The target is the toxin HicA from Acidobacteriota.

Target sequence: MVPARELIRFLLRHGYRKVRQAGSHLILEHPTRKPLVIPVHAGDLPKGLFLKILKDADFTLEDFRRD

Starting minibinder sequence: MSKLEKFLEFSERLMAKARELGKIDVPFLKAIADLAKERGEKSLKDMFSLAKQVIETAEGMHGVSHSEVLKDLEEAKKEILQ

Modelled complex:
């Protein structure tokens, strides 16, 4: 499990910005990367979902850990 | 019909299916449709990506499969964006 806020913090530091929050999800956008959906009311993310979101954003787990 | 109009019709069917299945964020699917209206036809590739992501998020959060819905989404994407 990974805290959603830590993933969001990482993404914001790497050029994503918050665009819209609706229901229990946040949309993040980036000038050159794929837009992302992040669940925000769950608190923690299952590891598989966390890794999928990183992959969708074209980051590796090493990118996340190094930051 | 325009690609945008086709997407909005598909979006209504997707929301109805999501309500039937439960545990999928229907207000968020509505927000995707609203963004498509605001941003127009050129946004649709991103809107399909966001729709796919919320369905996959439901799978990951609840330990379930929505492969039928994801297949319908991919087929609609091919049909509308070609």
């Amino acid at each position: 499990m990974v805290p959603a806020r830590e993933l969001i913090r990482f993404l914001l530091r790497h050029g994503y910005r918050k665009v819209r929050q609706a229901g229990s999800h946040l949309i993040l956008e980036h000038p050159t990367r794929k837009p992302l959906v992040i669940p925000v009311h769950a608190g923690d993310l299952p590891k598989g979902l966390f890794l999928k979101i990183l992959k969708d954003a074209d980051f590796t787990l090493e990118d996340f850990r190094r930051d | 019909m325009s690609k945008l109009e086709k997407f909005l019709e598909f979006s209504e069917r997707l929301m109805a299916k999501a309500r039937e299945l439960g545990k999928i964020d229907v207000p968020f699917l509505k927000a995707i449709a609203d963004l498509a209206k605001e941003r127009g036809e050129k946004s649709l590739k991103d809107m399909f990506s966001l729709a796919k992501q919320v369905i996959e998020t439901a799978e990951g959060m609840h330990g379930v499969s929505h492969s039928e819905v994801l297949k319908d989404l991919e087929e609609a994407k091919k049909e509308i964006l070609q």

All structures and binding outcomes here come from predictions of the complex, not from measurements.

The first candidate changes D to Y at position 25, in a binder loop. D25 rests against the target's G23 and H25 and hydrogen bonds to S24 and H25, including the S24 backbone. Predicted affinity falls sharply, and the starting design stays. The variant cannot be placed reliably on the target, so its contacts are unknown. A bulky ring may be unable to replace a short hydrogen bond acceptor here.

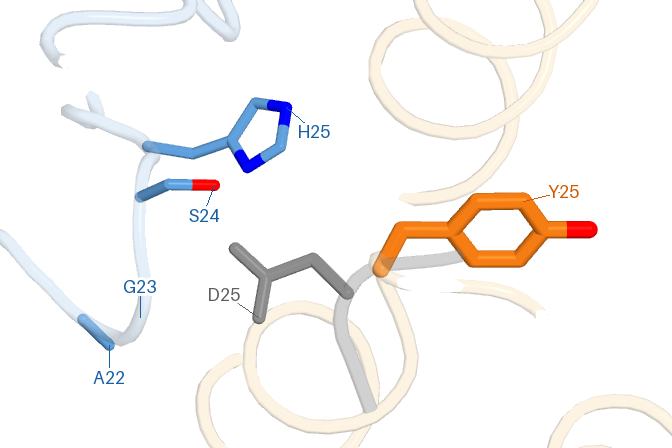
D to Y at position 25, overlaid on the earlier design's pose, with the old side chain gray, the new one orange and target residues A22, G23, S24 and H25 blue. Here and below, any dashes link polar atoms that lie close in one sampled model; the discussion ignores those that don't recur across predictions.

Next comes G to F at position 60, in binder helix 3, where the glycine only grazes the target's P46. The mutation is computed to be strongly favorable and is carried forward. F60 lies against target G48, L49 and K52. Elsewhere, binder V54 gains contact with target V37, while binder D25 loses a hydrogen bond to S24. The ring probably buries surface that glycine leaves uncovered, and replacing glycine may also steady the helix.

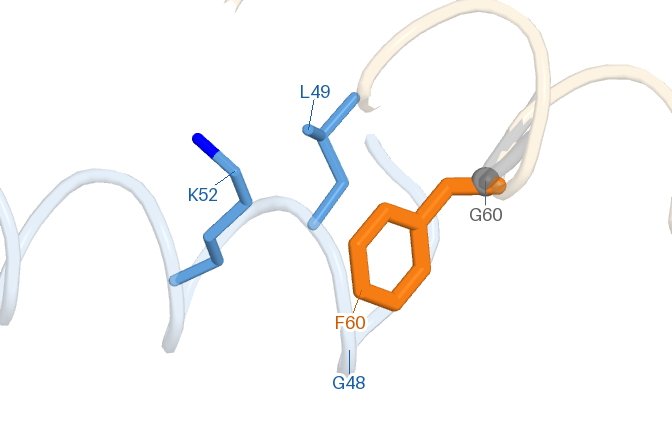
G to F at position 60, with target residues G48, L49 and K52.

On this new background, the mutation is D to L at position 25. The aspartate still touches target G23 and hydrogen bonds to H25 and the S24 backbone. This candidate comes out far behind in the prediction. L25 makes no consistent contact with the target, and binder F28 loses target I27 and V37. Leucine is close to aspartate in size, so the missing hydrogen bonds seem a better explanation than bulk for both results at this position.

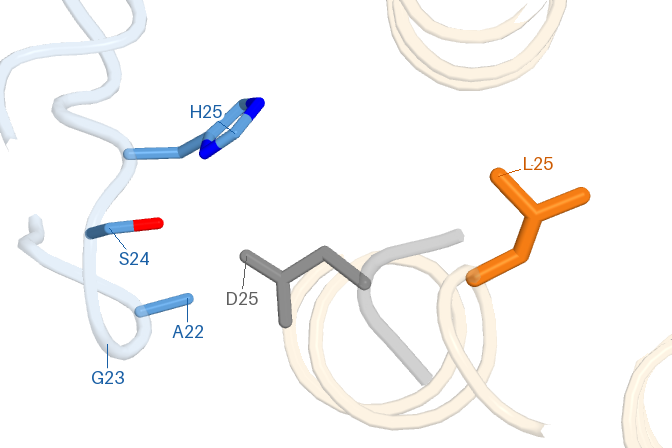
D to L at position 25, beside target residues A22, G23, S24 and H25.

In binder helix 2, F28 sits against the target's A22, H25, I27 and V37. With F to K at position 28, computed binding goes down steeply. K28 still reaches H25, I27 and V37 and hydrogen bonds to the H25 backbone, but it leaves A22, and binder D25 loses its hold on target G23 and the S24 backbone. A charge on this largely nonpolar patch is probably costly and appears to disturb the neighboring loop.

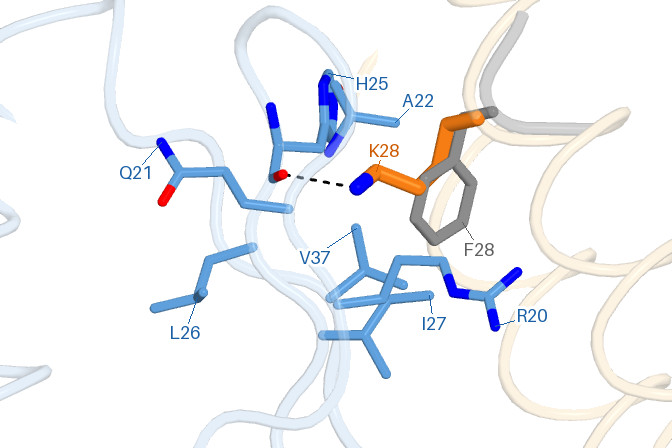
F to K at position 28, with target residues including A22, H25, I27 and V37.

Another candidate carries Q to Y at position 53, in helix 3. Binder Q53 hydrogen bonds to the backbone of target P35 and V37 and lies along L36 and V37. The modelled interaction gets much weaker. Y53 keeps that packing and also reaches the target's I53 and D56, but the backbone hydrogen bonds disappear. The added surface apparently cannot make up for an amide that pairs with the target strand.

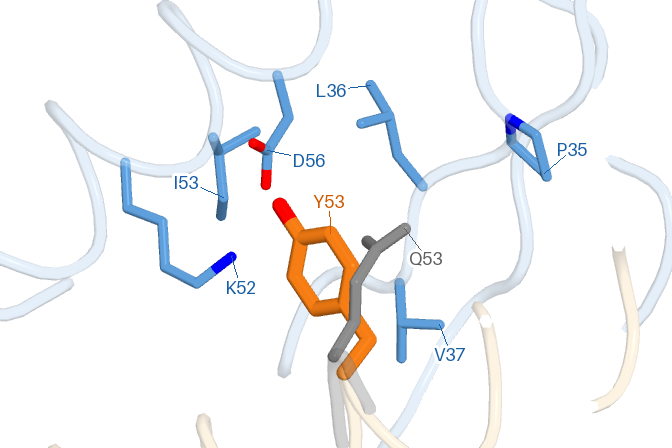
Q to Y at position 53, with target residues P35, L36, V37, K52, I53 and D56.

F to M at position 60 replaces the ring that covers target G48, L49 and K52. Predicted affinity is essentially unchanged, and F60 stays. M60 touches the same residues, which suggests that this site needs a sizeable nonpolar side chain, aromatic or otherwise.

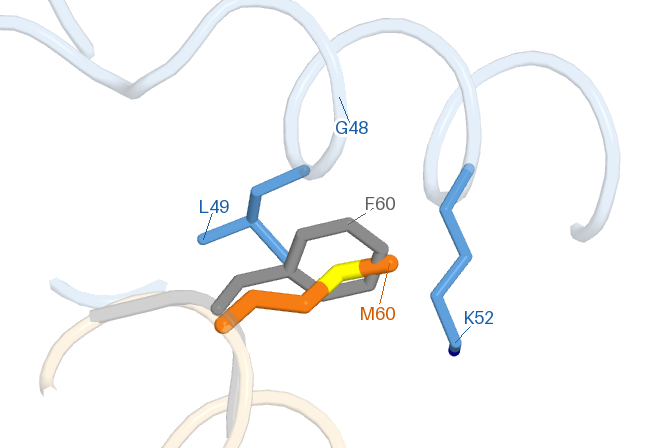
F to M at position 60, against target residues G48, L49 and K52.

Binder L50, in helix 3, nestles among the target's I27, P35, L36 and V37. Changing L to D at position 50 is computed to be highly unfavorable. D50 retains only V37, and binder V54 loses contact with target H25 and V37. The likely cause is lost hydrophobic packing, together with the cost of stripping water from a carboxylate.

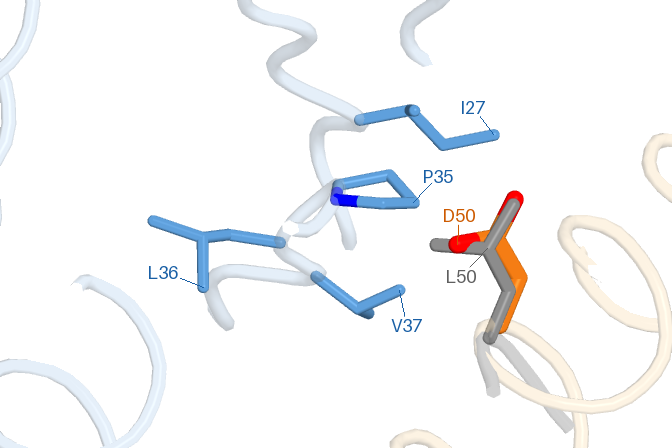
L to D at position 50, with target residues I27, P35, L36 and V37.

The next mutation is Q to I at position 53, again replacing the glutamine that bonds to the backbone of target P35 and V37. Computed binding drops a long way. The isoleucine touches only V37, and its side chain cannot form hydrogen bonds. Both an aromatic and an aliphatic replacement lose the backbone bonds, which points to those bonds as the glutamine's main contribution.

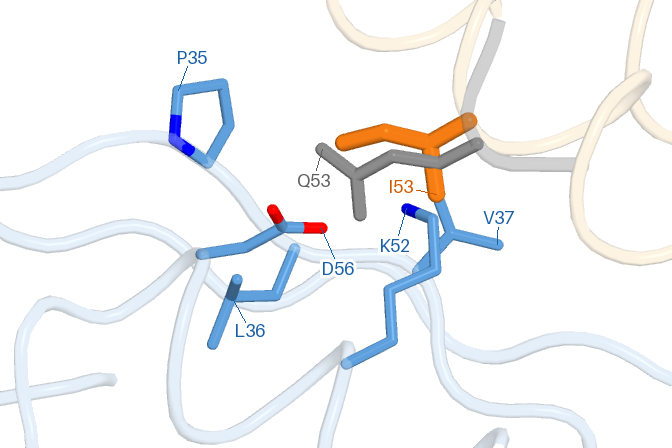
Q to I at position 53, with target residues P35, L36, V37, K52 and D56.

L to Y at position 35 alters a helix 2 residue that leans on the target's R20. In the prediction, this candidate lands well behind the best design so far, by a large margin. Y35 keeps R20 and adds packing and a hydrogen bond with target E29, while binder D25 loses target G23 and binder V54 loses target H25. These contacts do not readily explain so large a drop, though the longer side chain may shift how the binder sits.

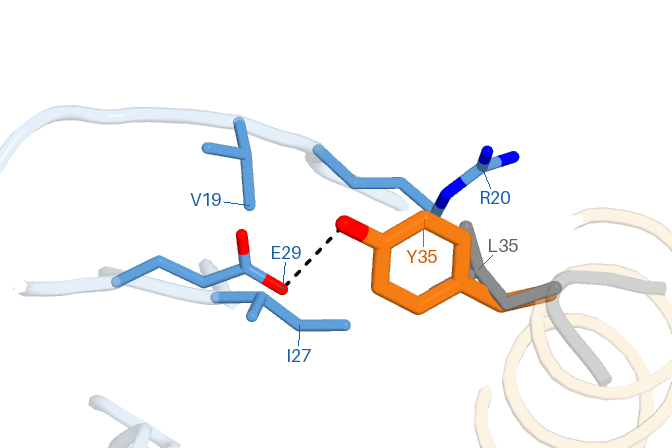
L to Y at position 35, with target residues V19, R20, I27 and E29.

The following candidate has F to I at position 28, where the ring contacts target A22, H25, I27 and V37. Predicted affinity rises, and I28 joins F60 in the best design so far. I28 keeps A22, H25 and I27 but gives up V37, and binder V54 loses H25. Meanwhile, binder P27 settles onto target A22 and G23, and binder D25 regains its lost hydrogen bond to S24. A smaller side chain that remains nonpolar may let this end of the helix fit more closely against the target loop.

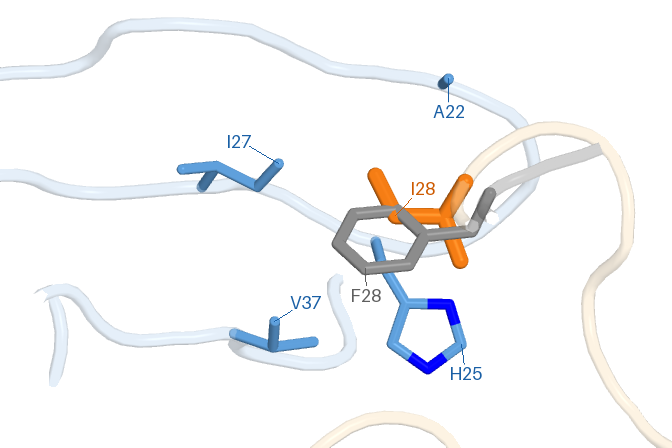
F to I at position 28, with target residues A22, H25, I27 and V37.

Binder D46, in helix 3, touches the target's P35. With D to W at position 46, computed binding holds about level, and the mutation is not kept. W46 contacts target K34 as well as P35. The position may be too peripheral for the extra surface to matter.

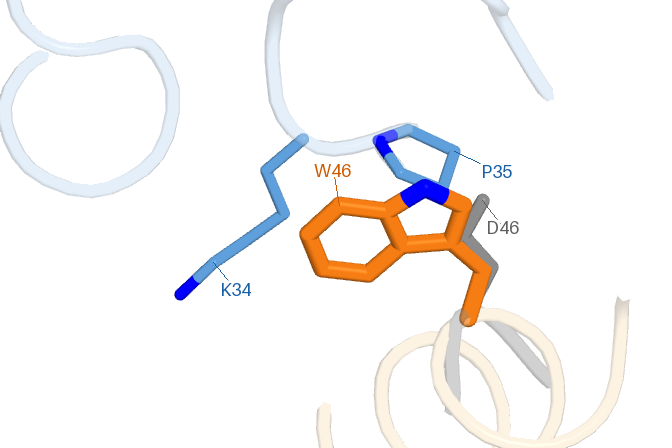
D to W at position 46, beside target residues K34 and P35.

I to V at position 28 trims the side chain resting on target A22, H25 and I27. The candidate comes out neither ahead nor behind in the prediction, so I28 remains. V28 keeps the same partners, although binder P27 slips off A22. Either branched nonpolar residue seems to fill the space adequately.

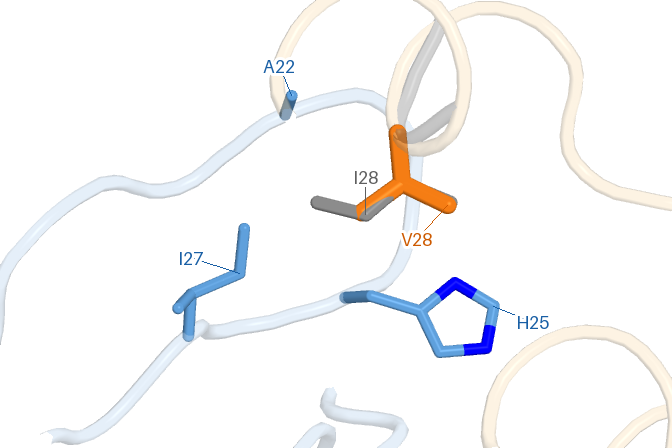
I to V at position 28, with target residues A22, H25 and I27.

F to M at position 60 is now tried with I28 in place, the ring again starting against target G48, L49 and K52. The modelled interaction is about as strong as before, and F60 is retained. M60 contacts G48 and L49 but this time misses K52, hinting that covering G48 and L49 matters most.

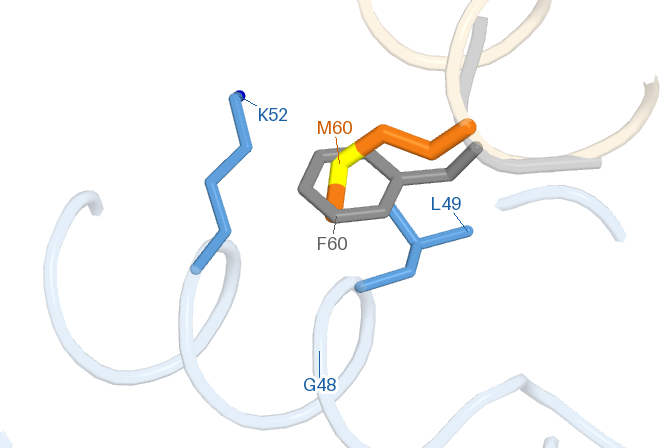
F to M at position 60, shown with target residues G48, L49 and K52.

In helix 2, binder R39 forms a salt bridge with target E29 but also lies near the positively charged target R17. Mutating R to Q at position 39 leaves predicted affinity about where it is, so R39 stays. Q39 hydrogen bonds to E29. Giving up the salt bridge may be offset by this bond and by relief of the repulsion from R17.

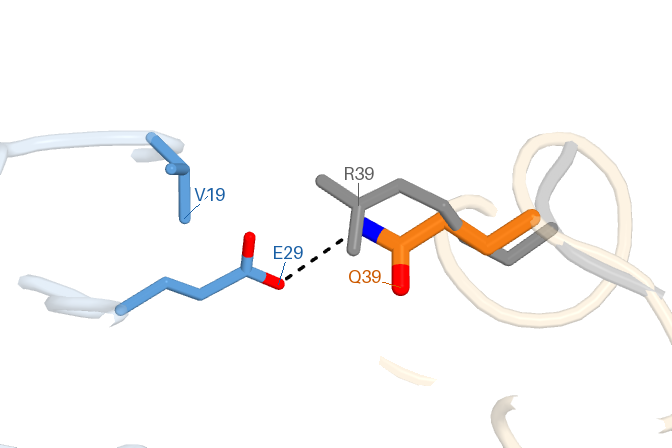
R to Q at position 39, with target residues V19 and E29.

L to M at position 50 swaps the leucine that meets target I27, P35, L36 and V37. The mutation is computed to be neutral and is not carried forward. M50 holds I27, P35 and V37 while losing L36. Unlike aspartate, methionine presumably preserves enough nonpolar cover for this patch.

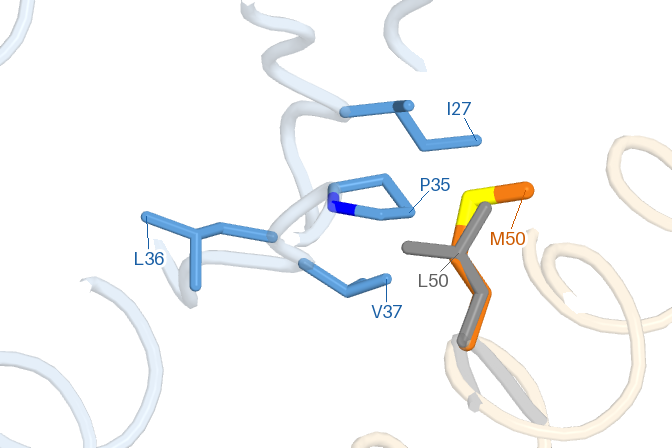
L to M at position 50, among target residues I27, P35, L36 and V37.

Binder E56, in helix 3, lies against the target's K52 and forms a salt bridge with it, while sitting near the target's negatively charged D56. With E to L at position 56, computed binding barely moves, and E56 stays. L56 still rests on K52, with neither the salt bridge nor the repulsion, so the two losses plausibly cancel.

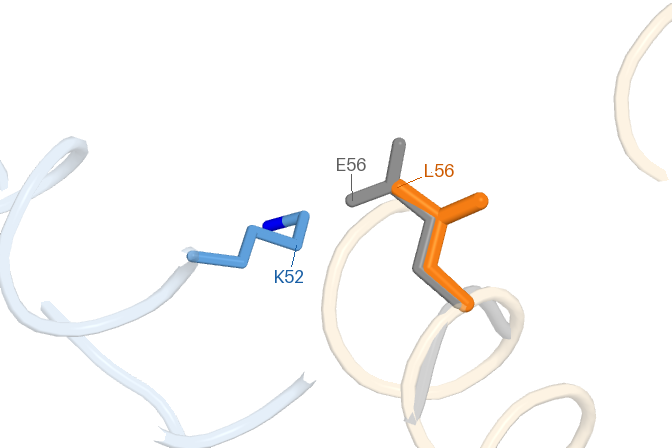
E to L at position 56, next to target residue K52.

The best design overall combines G to F at position 60 with F to I at position 28. Its predicted binding is far stronger than that of the starting design, and its interface is modelled with confidence.

Final sequence: MSKLEKFLEFSERLMAKARELGKIDVPILKAIADLAKERGEKSLKDMFSLAKQVIETAEFMHGVSHSEVLKDLEEAKKEILQ

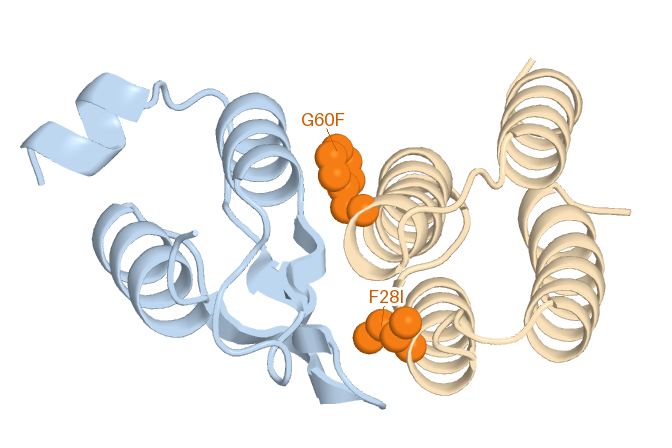
The whole final complex, with the target pale blue, the binder pale orange and the side chains that differ from the start, I28 and F60, as orange spheres.

Against HicA, the predictions favor a binder that combines specific hydrogen bonds with well-fitted nonpolar packing. The polar anchors are binder D25, which bonds to the target's S24 and H25, and binder Q53, which bonds to the backbone of target P35 and V37. Position 60 does well with a sizeable nonpolar side chain, F or M, over target G48 and L49. Position 28 favors a compact one, I or V, against target A22, H25 and I27. Position 50 takes L or M on the patch formed by target I27, P35 and V37.

Binder positions 39, 46 and 56 look more forgiving, although each is tested with only one replacement. The predictions argue against trading either polar anchor for an aromatic or aliphatic residue, placing charge at position 28 or 50, leaving glycine at position 60, or enlarging binder L35 to tyrosine. Extra contacts alone do not ensure higher predicted affinity: the gains here come from nonpolar side chains that suit their patch while both anchors stay engaged.